# Design review: a minibinder for a Paenibacillus DUF5348 protein

The target is a DUF5348 domain-containing protein from Paenibacillus.

Target sequence: MKEQIEKELNALLPRIQQVVSMIKESEENWTADYDQNDPDDQYVRHMFYQTADLLDDAGRLLKKVFKDPIIVGRLSKGDNGRYSLGGIEFTSGAGIEFLNDQCEFPRWVASRFEHNGDDYYIVNYPELTLDGLYARVK

Starting binder sequence: NRRRERRRLRREFKRRAREARDNGYDIQFDAGSLGPAVLEKRLAFHARQQQELQALQEELAAQ

Here is the predicted structure of the unmutated complex.
Amino acid sequence: MKEQIEKELNALLPRIQQVVSMIKESEENWTADYDQNDPDDQYVRHMFYQTADLLDDAGRLLKKVFKDPIIVGRLSKGDNGRYSLGGIEFTSGAGIEFLNDQCEFPRWVASRFEHNGDDYYIVNYPELTLDGLYARVK
Amino acid sequence: NRRRERRRLRREFKRRAREARDNGYDIQFDAGSLGPAVLEKRLAFHARQQQELQALQEELAAQ
């Protein structure tokens, strides 16, 4: 089933992207398509905007799933306080995936670096020690 | 200007809201397997995310 699900989601992704683009385009000149004084039109406009937001997020997840990694290895803390992997040095906002083995079933997790004024950390996972963390760049 | 700042704040709010939602899913998925000290840190980070979202929303309302 995993391979079938991957095939179906990969085929769906371009259509998700197309619909998101259509709705966002419509919002740029929404008065052409929606009457500002019609509460049913504003309801539909609001619902379509929220739908596009959810679909856009689903598309971002799928893009990450289908992207191949270019570097895998352990993070190293440099003399300048920044972390690097395979010659790539990271700064605030940089995307990274790491192997989370804290739980019963280890999994790769996608997140990003931020800086708290003292050290870098991975968003949503502030407990991680980054030096030596098994990670990958896609 | 105010219009550019409002747009910047809205993008930041959306990004942080997505991260907080993702953290909620991750905590729910992980909670039964995490030690108490790690879970406490994860929950504290999530609570801080919610406070920061509220502050951004208040700043947007003040624009």
């Amino acid at each position: 089933m995993k391979e079938q699900i991957e095939k179906e989601l990969n085929a769906l992704l371009p259509r998700i992207q197309q619909v998101v683009s259509m709705i966002k385009e419509s919002e740029e000149n929404w008065t052409a398509d929606y009457d500002q004084n019609d509460p049913d039109d504003q309801y539909v406009r609001h619902m379509f905007y929220q739908t596009a937001d959810l679909l856009d997020d689903a598309g971002r997840l799928l893009k990450k799933v289908f992207k191949d990694p270019i570097i895998v290895g352990r993070l190293s803390k440099g003399d300048n306080g920044r972390y690097s992997l395979g010659g790539i040095e990271f700064t605030s906002g940089a995307g990274i995936e790491f192997l989370n083995d804290q739980c019963e079933f280890p999994r790769w997790v996608a997140s990003r670096f931020e800086h708290n004024g003292d050290d870098y950390y991975i968003v949503n996972y502030p407990e991680l020690t980054l030096d030596g963390l098994y990670a990958r760049v896609k | 200007n105010r219009r550019r700042e409002r747009r910047r704040l809205r993008r930041e709010f959306k990004r942080r809201a997505r991260e907080a939602r993702d953290n909620g899913y991750d905590i729910q998925f992980d909670a039964g397997s995490l030690g108490p000290a790690v879970l406490e840190k994860r929950l504290a980070f999530h609570a801080r995310q919610q406070q920061e979202l509220q502050a951004l929303q208040e700043e947007l309302a003040a624009q």

Every structure and binding outcome here comes from computation rather than experiment.

## Mutant 1

The binder's first helix takes R to L at position 15, R to A at position 18, R to H at position 21 and D to N at position 30. The predicted consequence is preserved binding. A18 and H21 give up salt bridges to target D57, and N30 gives up the bridge to target R107. In exchange, positions 15 and 18 no longer hold positive charge near target R112 and R60, and binder K14 pairs with D57, although K14 and binder R16 now approach those arginines. Gains and losses may cancel. The starting design remains the best so far.

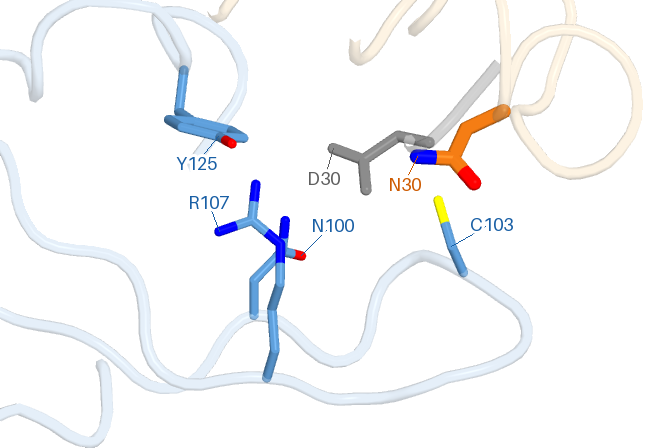
D to N at position 30, with the old side chain in gray, the new one in orange, and target N100, C103, R107 and Y125 in blue. Each close-up shows one of several predicted models, with close polar atoms joined by dashes; the discussion ignores those that don't recur across predictions.

## Mutant 2

The substitutions are L to Y at position 34, in the binder's loop, with V to N at position 38 and K to Q at position 41, in its second helix. As a result, predicted affinity is lost. Y34 still rests on target C103 and N38 adds a hydrogen bond to target Q102, but Q41 only grazes target E127, and binder R42 loses its salt bridge and packing there. The looser hold on E127 may be the cause, though no single substitution can be blamed. None is kept.

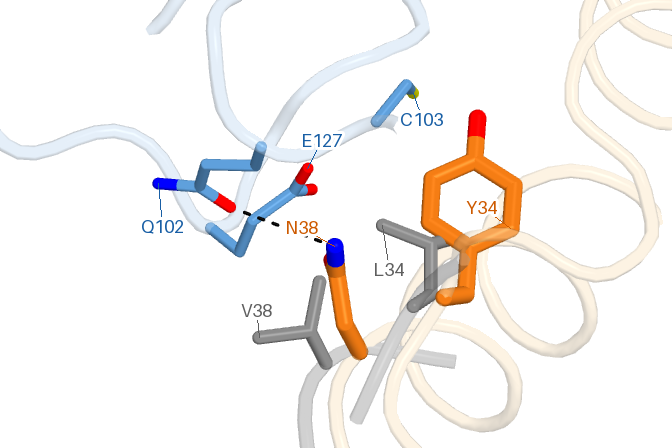
L to Y at position 34 and V to N at position 38, with target Q102, C103 and E127.

## Mutant 3

With E to D at position 19 in the first helix, the binder is predicted to match the best design so far. The shorter acid keeps the salt bridge to target R112 and the backbone hydrogen bond to target N124, and adds contact with target V123. Binder R15 gains a salt bridge to target E114, while binder R42 loses its bridge to target E127. The trade appears even, and E19 stays.

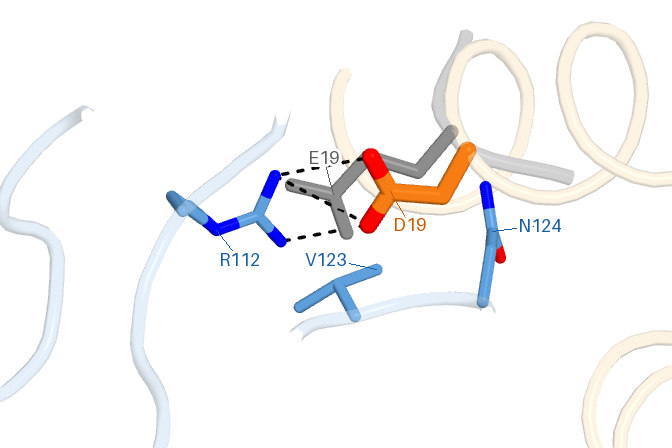
E to D at position 19, with target R112, V123 and N124.

## Mutant 4

Relative to the best design so far, D to N at position 30 alone seems to disfavor complex formation in the model. The amide still touches target C103 but cannot form a salt bridge with target R107, and binder F29 loses contact with that arginine too. This suggests that the negative charge matters, and that the other substitutions in mutant 1 offset its removal. D30 stays.

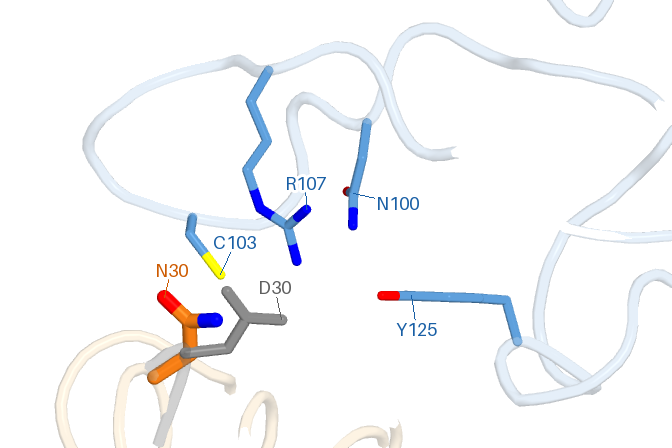
D to N at position 30, with target N100, C103, R107 and Y125.

## Mutant 5

Incorporating D to E at position 30 is not expected to alter affinity. Glutamate keeps the salt bridge to target R107, and its extra reach brings hydrogen bonds to target N100 and Y125. Binder D26 stops packing against Y125, which may offset the gain. The starting design is retained.

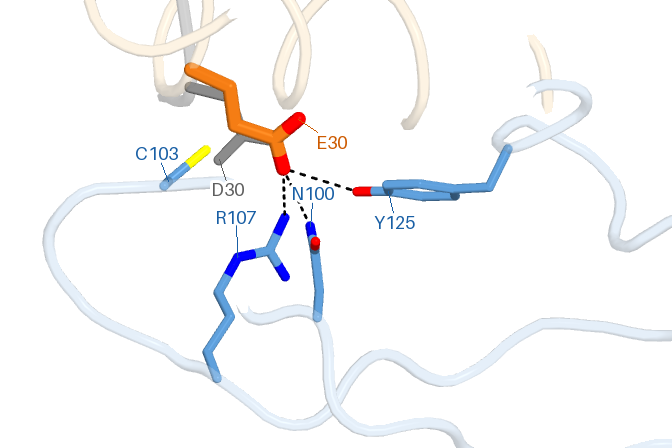
D to E at position 30, with target N100, C103, R107 and Y125.

## Mutant 6

R to E at position 42, in the second helix, is predicted to render the binder far less potent at binding the target. R42 hydrogen-bonds to the backbone of target N124, lies against target Y125 and forms a salt bridge with target E127. The mutant cannot be placed reliably on the target, so its contacts are unknown. An acid facing E127 would plausibly be repelled, besides losing what arginine supplies. R42 stays.

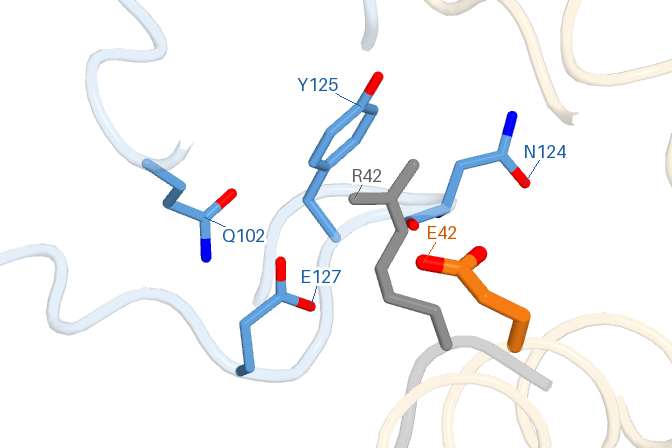
R to E at position 42, laid onto the earlier design's pose, with target Q102, N124, Y125 and E127.

## Mutant 7

The predicted consequence of R to T at position 42 is greatly weakened binding. Again the model settles on no trustworthy arrangement. Since threonine is neutral, repulsion cannot explain both results. More likely, the site needs arginine's length, charge and hydrogen-bond donors to engage target N124 and E127 together. The substitution is dropped.

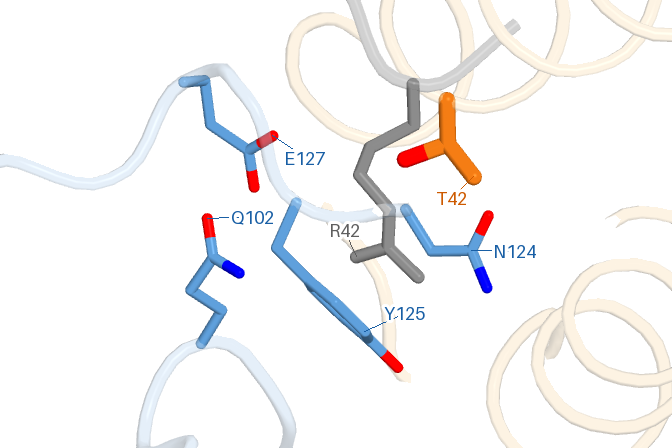
R to T at position 42, with target Q102, N124, Y125 and E127.

## Mutant 8

The first helix takes E to D at position 19, G to V at position 24 and D to E at position 30. As a result, predicted affinity is gained. Both acids keep their salt bridges, D19 adds contact with target V123, and E30 hydrogen-bonds to target N100. Binder R15 also pairs with target E114.

V24 makes no lasting target contact, though replacing a flexible glycine could steady the helix. Each acid substitution is neutral alone, so the gain may come from valine or from the combination. All three are carried forward in the new best design so far.

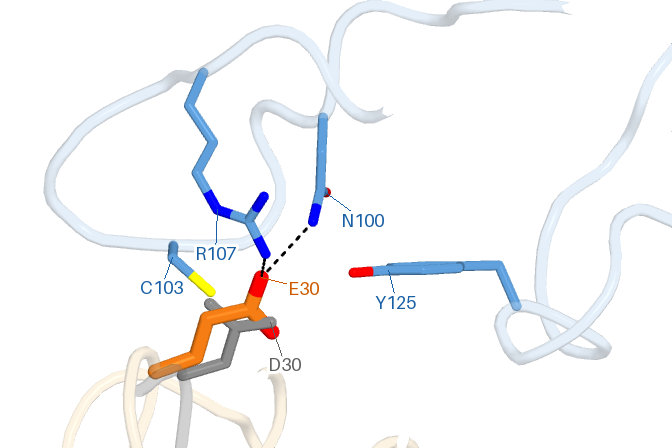
D to E at position 30, with target N100, C103, R107 and Y125.

## Mutant 9

With F to Q at position 29 in the first helix, the binder is predicted to outperform the best design so far. F29 lies against target R107, whereas Q29 has no persistent partner on the target, and binder L34 shifts from target C103 to Q102. These contacts do not explain the gain, although a polar side chain may suit a partly exposed position. Q29 is carried forward.

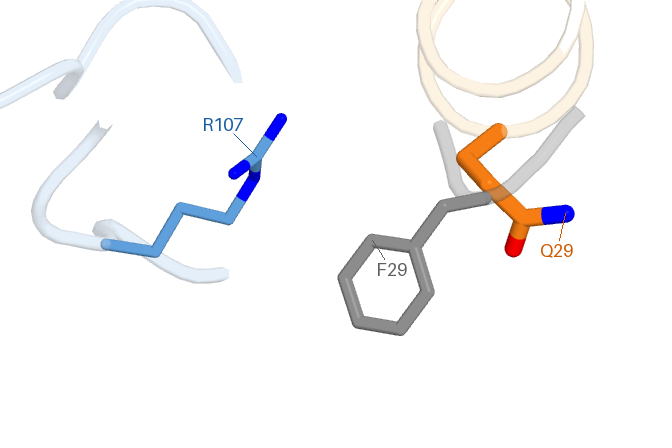
F to Q at position 29, with target R107.

## Mutant 10

This mutant combines D to L at position 22 and S to T at position 33, in the first helix, with F to N at position 45, in the second. Relative to the best design so far, the set seems to strongly disfavor the modelled complex. Position 22 remains marginal, and T33 adds contact with target E104. The ring of F45 covers target Y121, V123, N124 and P126, whereas the small, polar N45 reaches only P126. That lost packing is the likeliest cause, though it is not tested alone. The set is dropped.

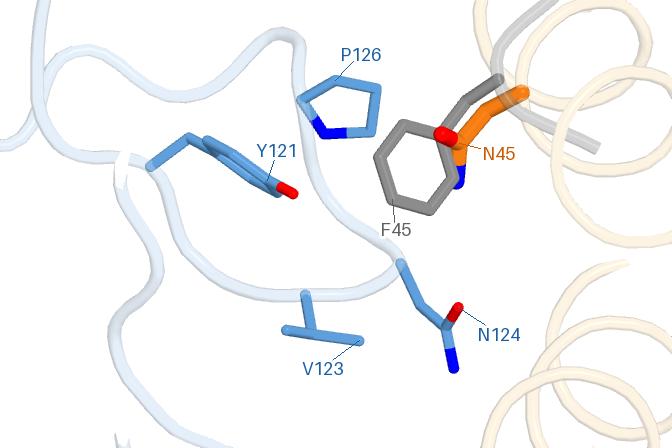
F to N at position 45, with target Y121, V123, N124 and P126.

## Mutant 11

Incorporating N to Q at position 23 and E to D at position 30, in the first helix, with Q to L at position 54, in the second, is expected to reduce affinity. Q23 gains a hydrogen bond to the backbone of target N124, while binder R42 loses its own and bonds to target Q102. D30 keeps the bridge to target R107 but loses the hydrogen bonds to target N100 and Y125. Position 54 stays out of contact. Either rearrangement could account for the loss, and nothing is kept.

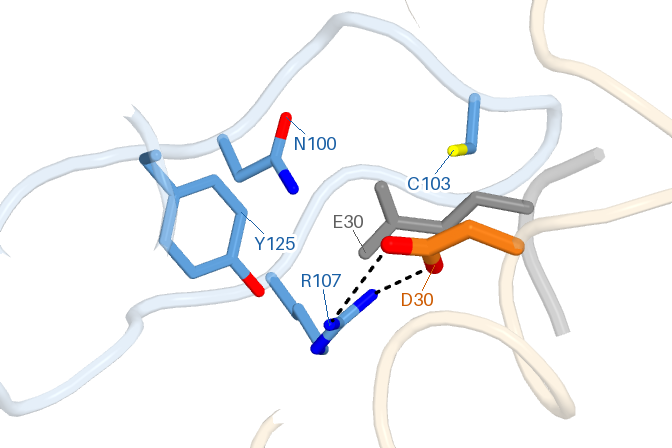
E to D at position 30, with target N100, C103, R107 and Y125.

## Mutant 12

D to W at position 19 renders the binder less potent in predicted binding. Tryptophan spreads over target R112, E114 and V123 and keeps the backbone hydrogen bond to target N124. However, the salt bridge to R112 disappears, as does the packing of binder R15 against it. With both acids serving here, charge pairing appears more useful than extra surface. D19 stays.

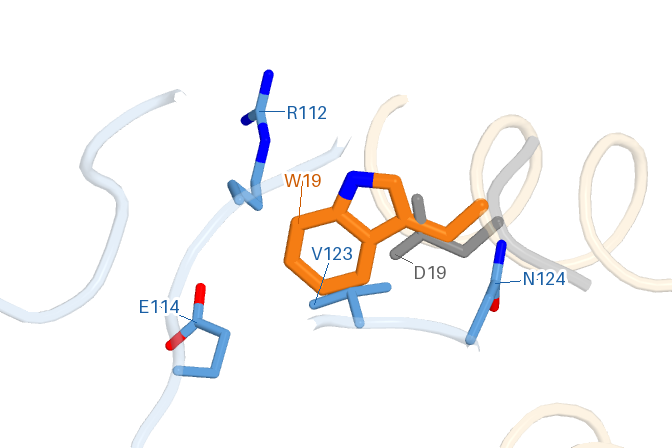
D to W at position 19, with target R112, E114, V123 and N124.

## Mutant 13

The binder takes N to S at position 1, at its terminus, A to I at position 20, in the first helix, and H to F at position 46 and Q to A at position 54, in the second. The predicted consequence is strengthened binding. None of these positions holds a target contact before or after, but binder N23 gains a hydrogen bond to target N124, and binder D26 again rests against target Y125. The effect is presumably indirect, perhaps through better packing within the binder, and cannot be assigned to one substitution. All four are carried forward.

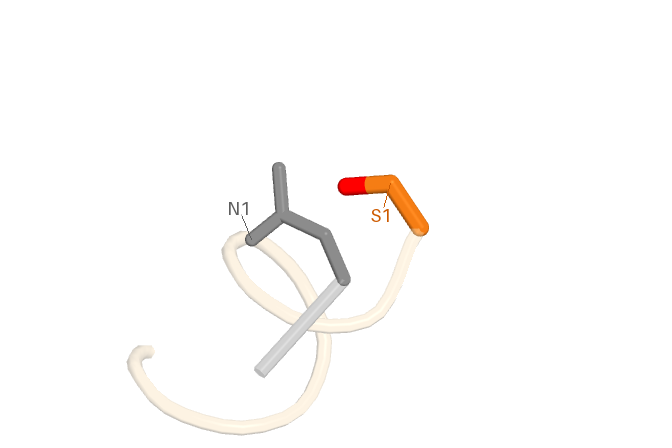
N to S at position 1, with no target residue near enough to be drawn.

## Mutant 14

The substitutions are R to L at position 18 and R to V at position 21, in the first helix, and Q to N at position 49, in the second. As a result, much predicted affinity is lost. L18 removes a positive charge near target R60, but V21 forfeits the salt bridge to target D57. The shorter N49 loses its hydrogen bond to target N124, as does binder N23.

Mutant 1 tolerates losing both arginines, which points toward the N124 contacts, although there binder K14 takes over the pairing with D57. The cause stays uncertain, and the set is dropped.

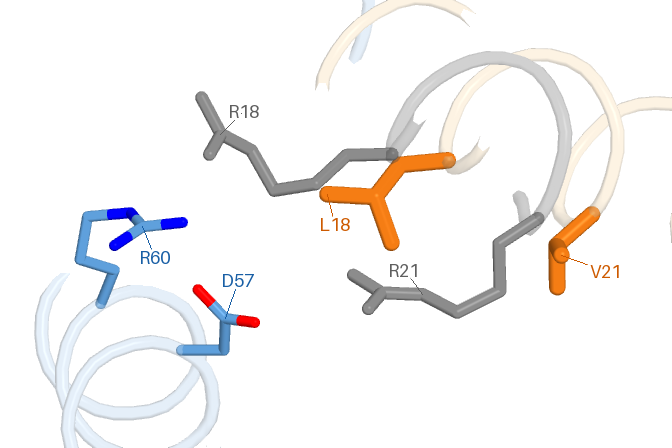
R to L at position 18 and R to V at position 21, with target D57 and R60.

## Mutant 15

With N to I at position 23, E to D at position 30, G to P at position 32 and K to A at position 41 in place, the binder is predicted to fall far below the best design so far. I23 and binder R42 lose their hydrogen bonds to target N124, D30 loses those to target N100 and Y125, and A41 scarcely reaches target E127. P32 is out of contact, but proline may distort the first helix. Several of these effects could add up, and none of the substitutions is kept.

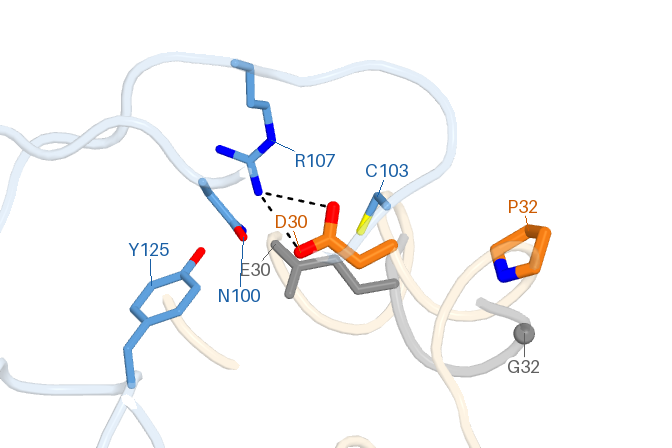
E to D at position 30 and G to P at position 32, with target N100, C103, R107 and Y125.

## Mutant 16

The binder takes K to A at position 14, in the first helix, with E to Q at position 30 and K to E at position 41. Relative to the best design so far, these seem to disfavor complex formation in the model. A14 loses a hydrogen bond to target Y49 and a salt bridge to target D53. Q30 still bonds to target Y125, but no longer to N100 or R107, echoing the charge loss in mutant 4. E41 sets an acid against target E127. Each change plausibly worsens the charge match, and all are dropped.

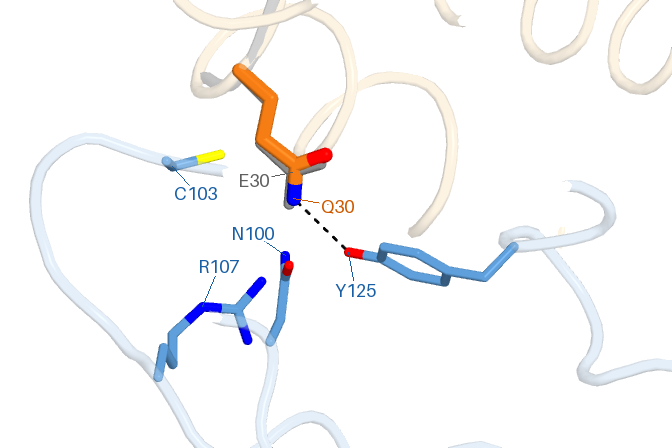
E to Q at position 30, with target N100, C103, R107 and Y125.

## Mutant 17

Incorporating K to S at position 41, R to Q at position 42 and F to G at position 45 is expected to reduce affinity sharply. The original side chains supply much of the second helix's contact with the target stretch from Y121 to E127, and without them no dependable complex emerges. This agrees with the earlier mutants at positions 42 and 45, and glycine may also loosen the helix. The best design so far is unchanged.

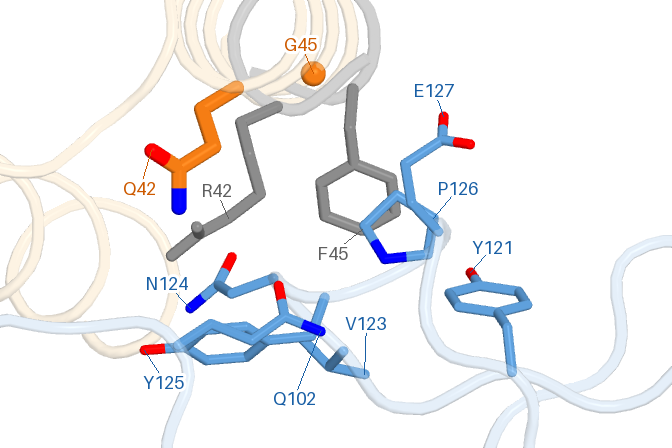
R to Q at position 42 and F to G at position 45, with target Q102, Y121, V123, N124, Y125, P126 and E127.

## Mutant 18

Together, N to T at position 23, E to D at position 30, K to V at position 41 and F to A at position 45 render the binder far less potent in computed binding. T23 still hydrogen-bonds to target N124, V41 still meets target E127, and this time D30 retains glutamate's contacts. A45, however, keeps only target P126 from the patch that phenylalanine covers. Binder D19 and D26 also lose hydrogen bonds to target N124 and Y125 respectively, with D26 turning to N124. As in mutant 10, the missing ring is the leading suspect. The set is dropped.

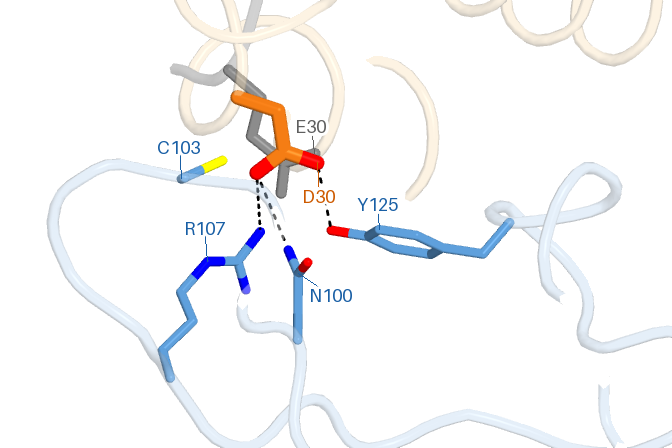
E to D at position 30, with target N100, C103, R107 and Y125.

## Mutant 19

The substitutions are N to T at position 23, S to R at position 33 and R to F at position 42. The predicted consequence is greatly weakened binding. The binder's placement is too uncertain for new contacts to be read. F42 offers bulk but cannot reproduce arginine's polar bonds to target N124 and E127, which fits the other results at this position. The much larger R33, where serine meets target C103, or T23 may also contribute. Nothing is carried forward.

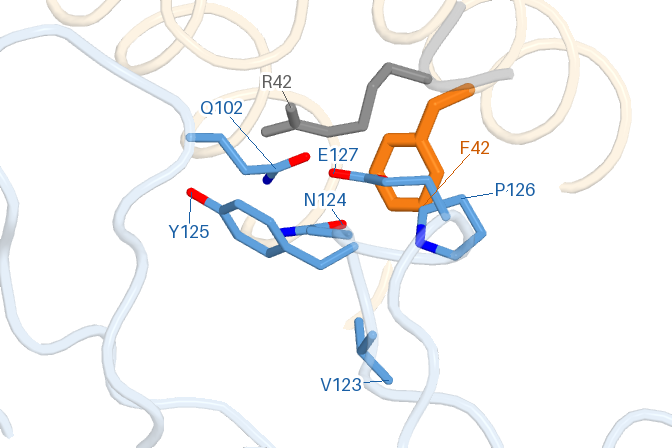
R to F at position 42, laid onto the earlier design's pose, with target Q102, V123, N124, Y125, P126 and E127.

## The resulting design

The best design overall is mutant 13, which includes the substitutions of mutants 8 and 9. It is predicted to bind far better than the starting design, and its interface is modelled with confidence.

Final binder sequence: SRRRERRRLRREFKRRARDIRDNVYDIQQEAGSLGPAVLEKRLAFFARQQQELAALQEELAAQ

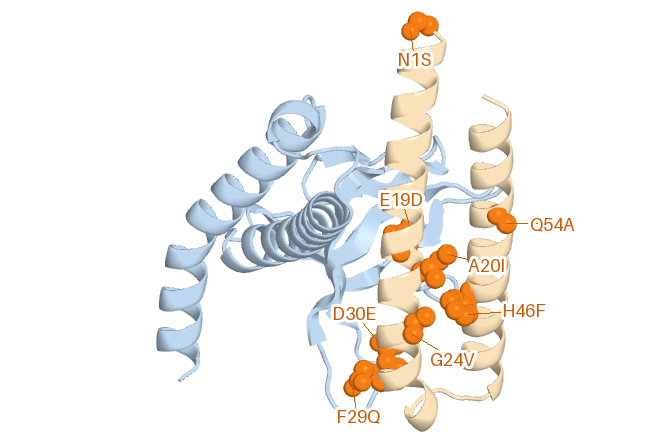
The whole final complex, with the target in pale blue, the binder in pale orange and the side chains that differ from the start as orange spheres.

## What this target wants from a binder

Above all, the predictions favor a firm hold on the target stretch from Y121 to E127. Binder position 42 calls for arginine, which links the backbone of target N124 with Y125 and E127, and every replacement tried fares far worse. Position 45 appears to need a large hydrophobic ring over target Y121, V123, N124 and P126, although that evidence comes from combined substitutions. Binder N23 and Q49 add hydrogen bonds to target N124, while binder V38 and K41 rest against target E127.

Along the first helix, the predictions favor complementary charges: an acid at position 19 for target R112, and acids at positions 26 and 30 for target R107, though position 26 is never varied. Either acid serves at 19 or 30 when exchanged alone, and the best design carries D19 and E30. Binder K14, R15 and R21 pair with target D53, E114 and D57 respectively, but their separate value is unproven.

Outside these contacts, the predictions favor glutamine over phenylalanine at position 29, and they favor the combinations containing V24, I20 and F46, possibly through support of the binder's fold. They argue against replacing R42, shrinking F45, neutralizing position 19 or 30, and giving up hydrogen bonds to target N124.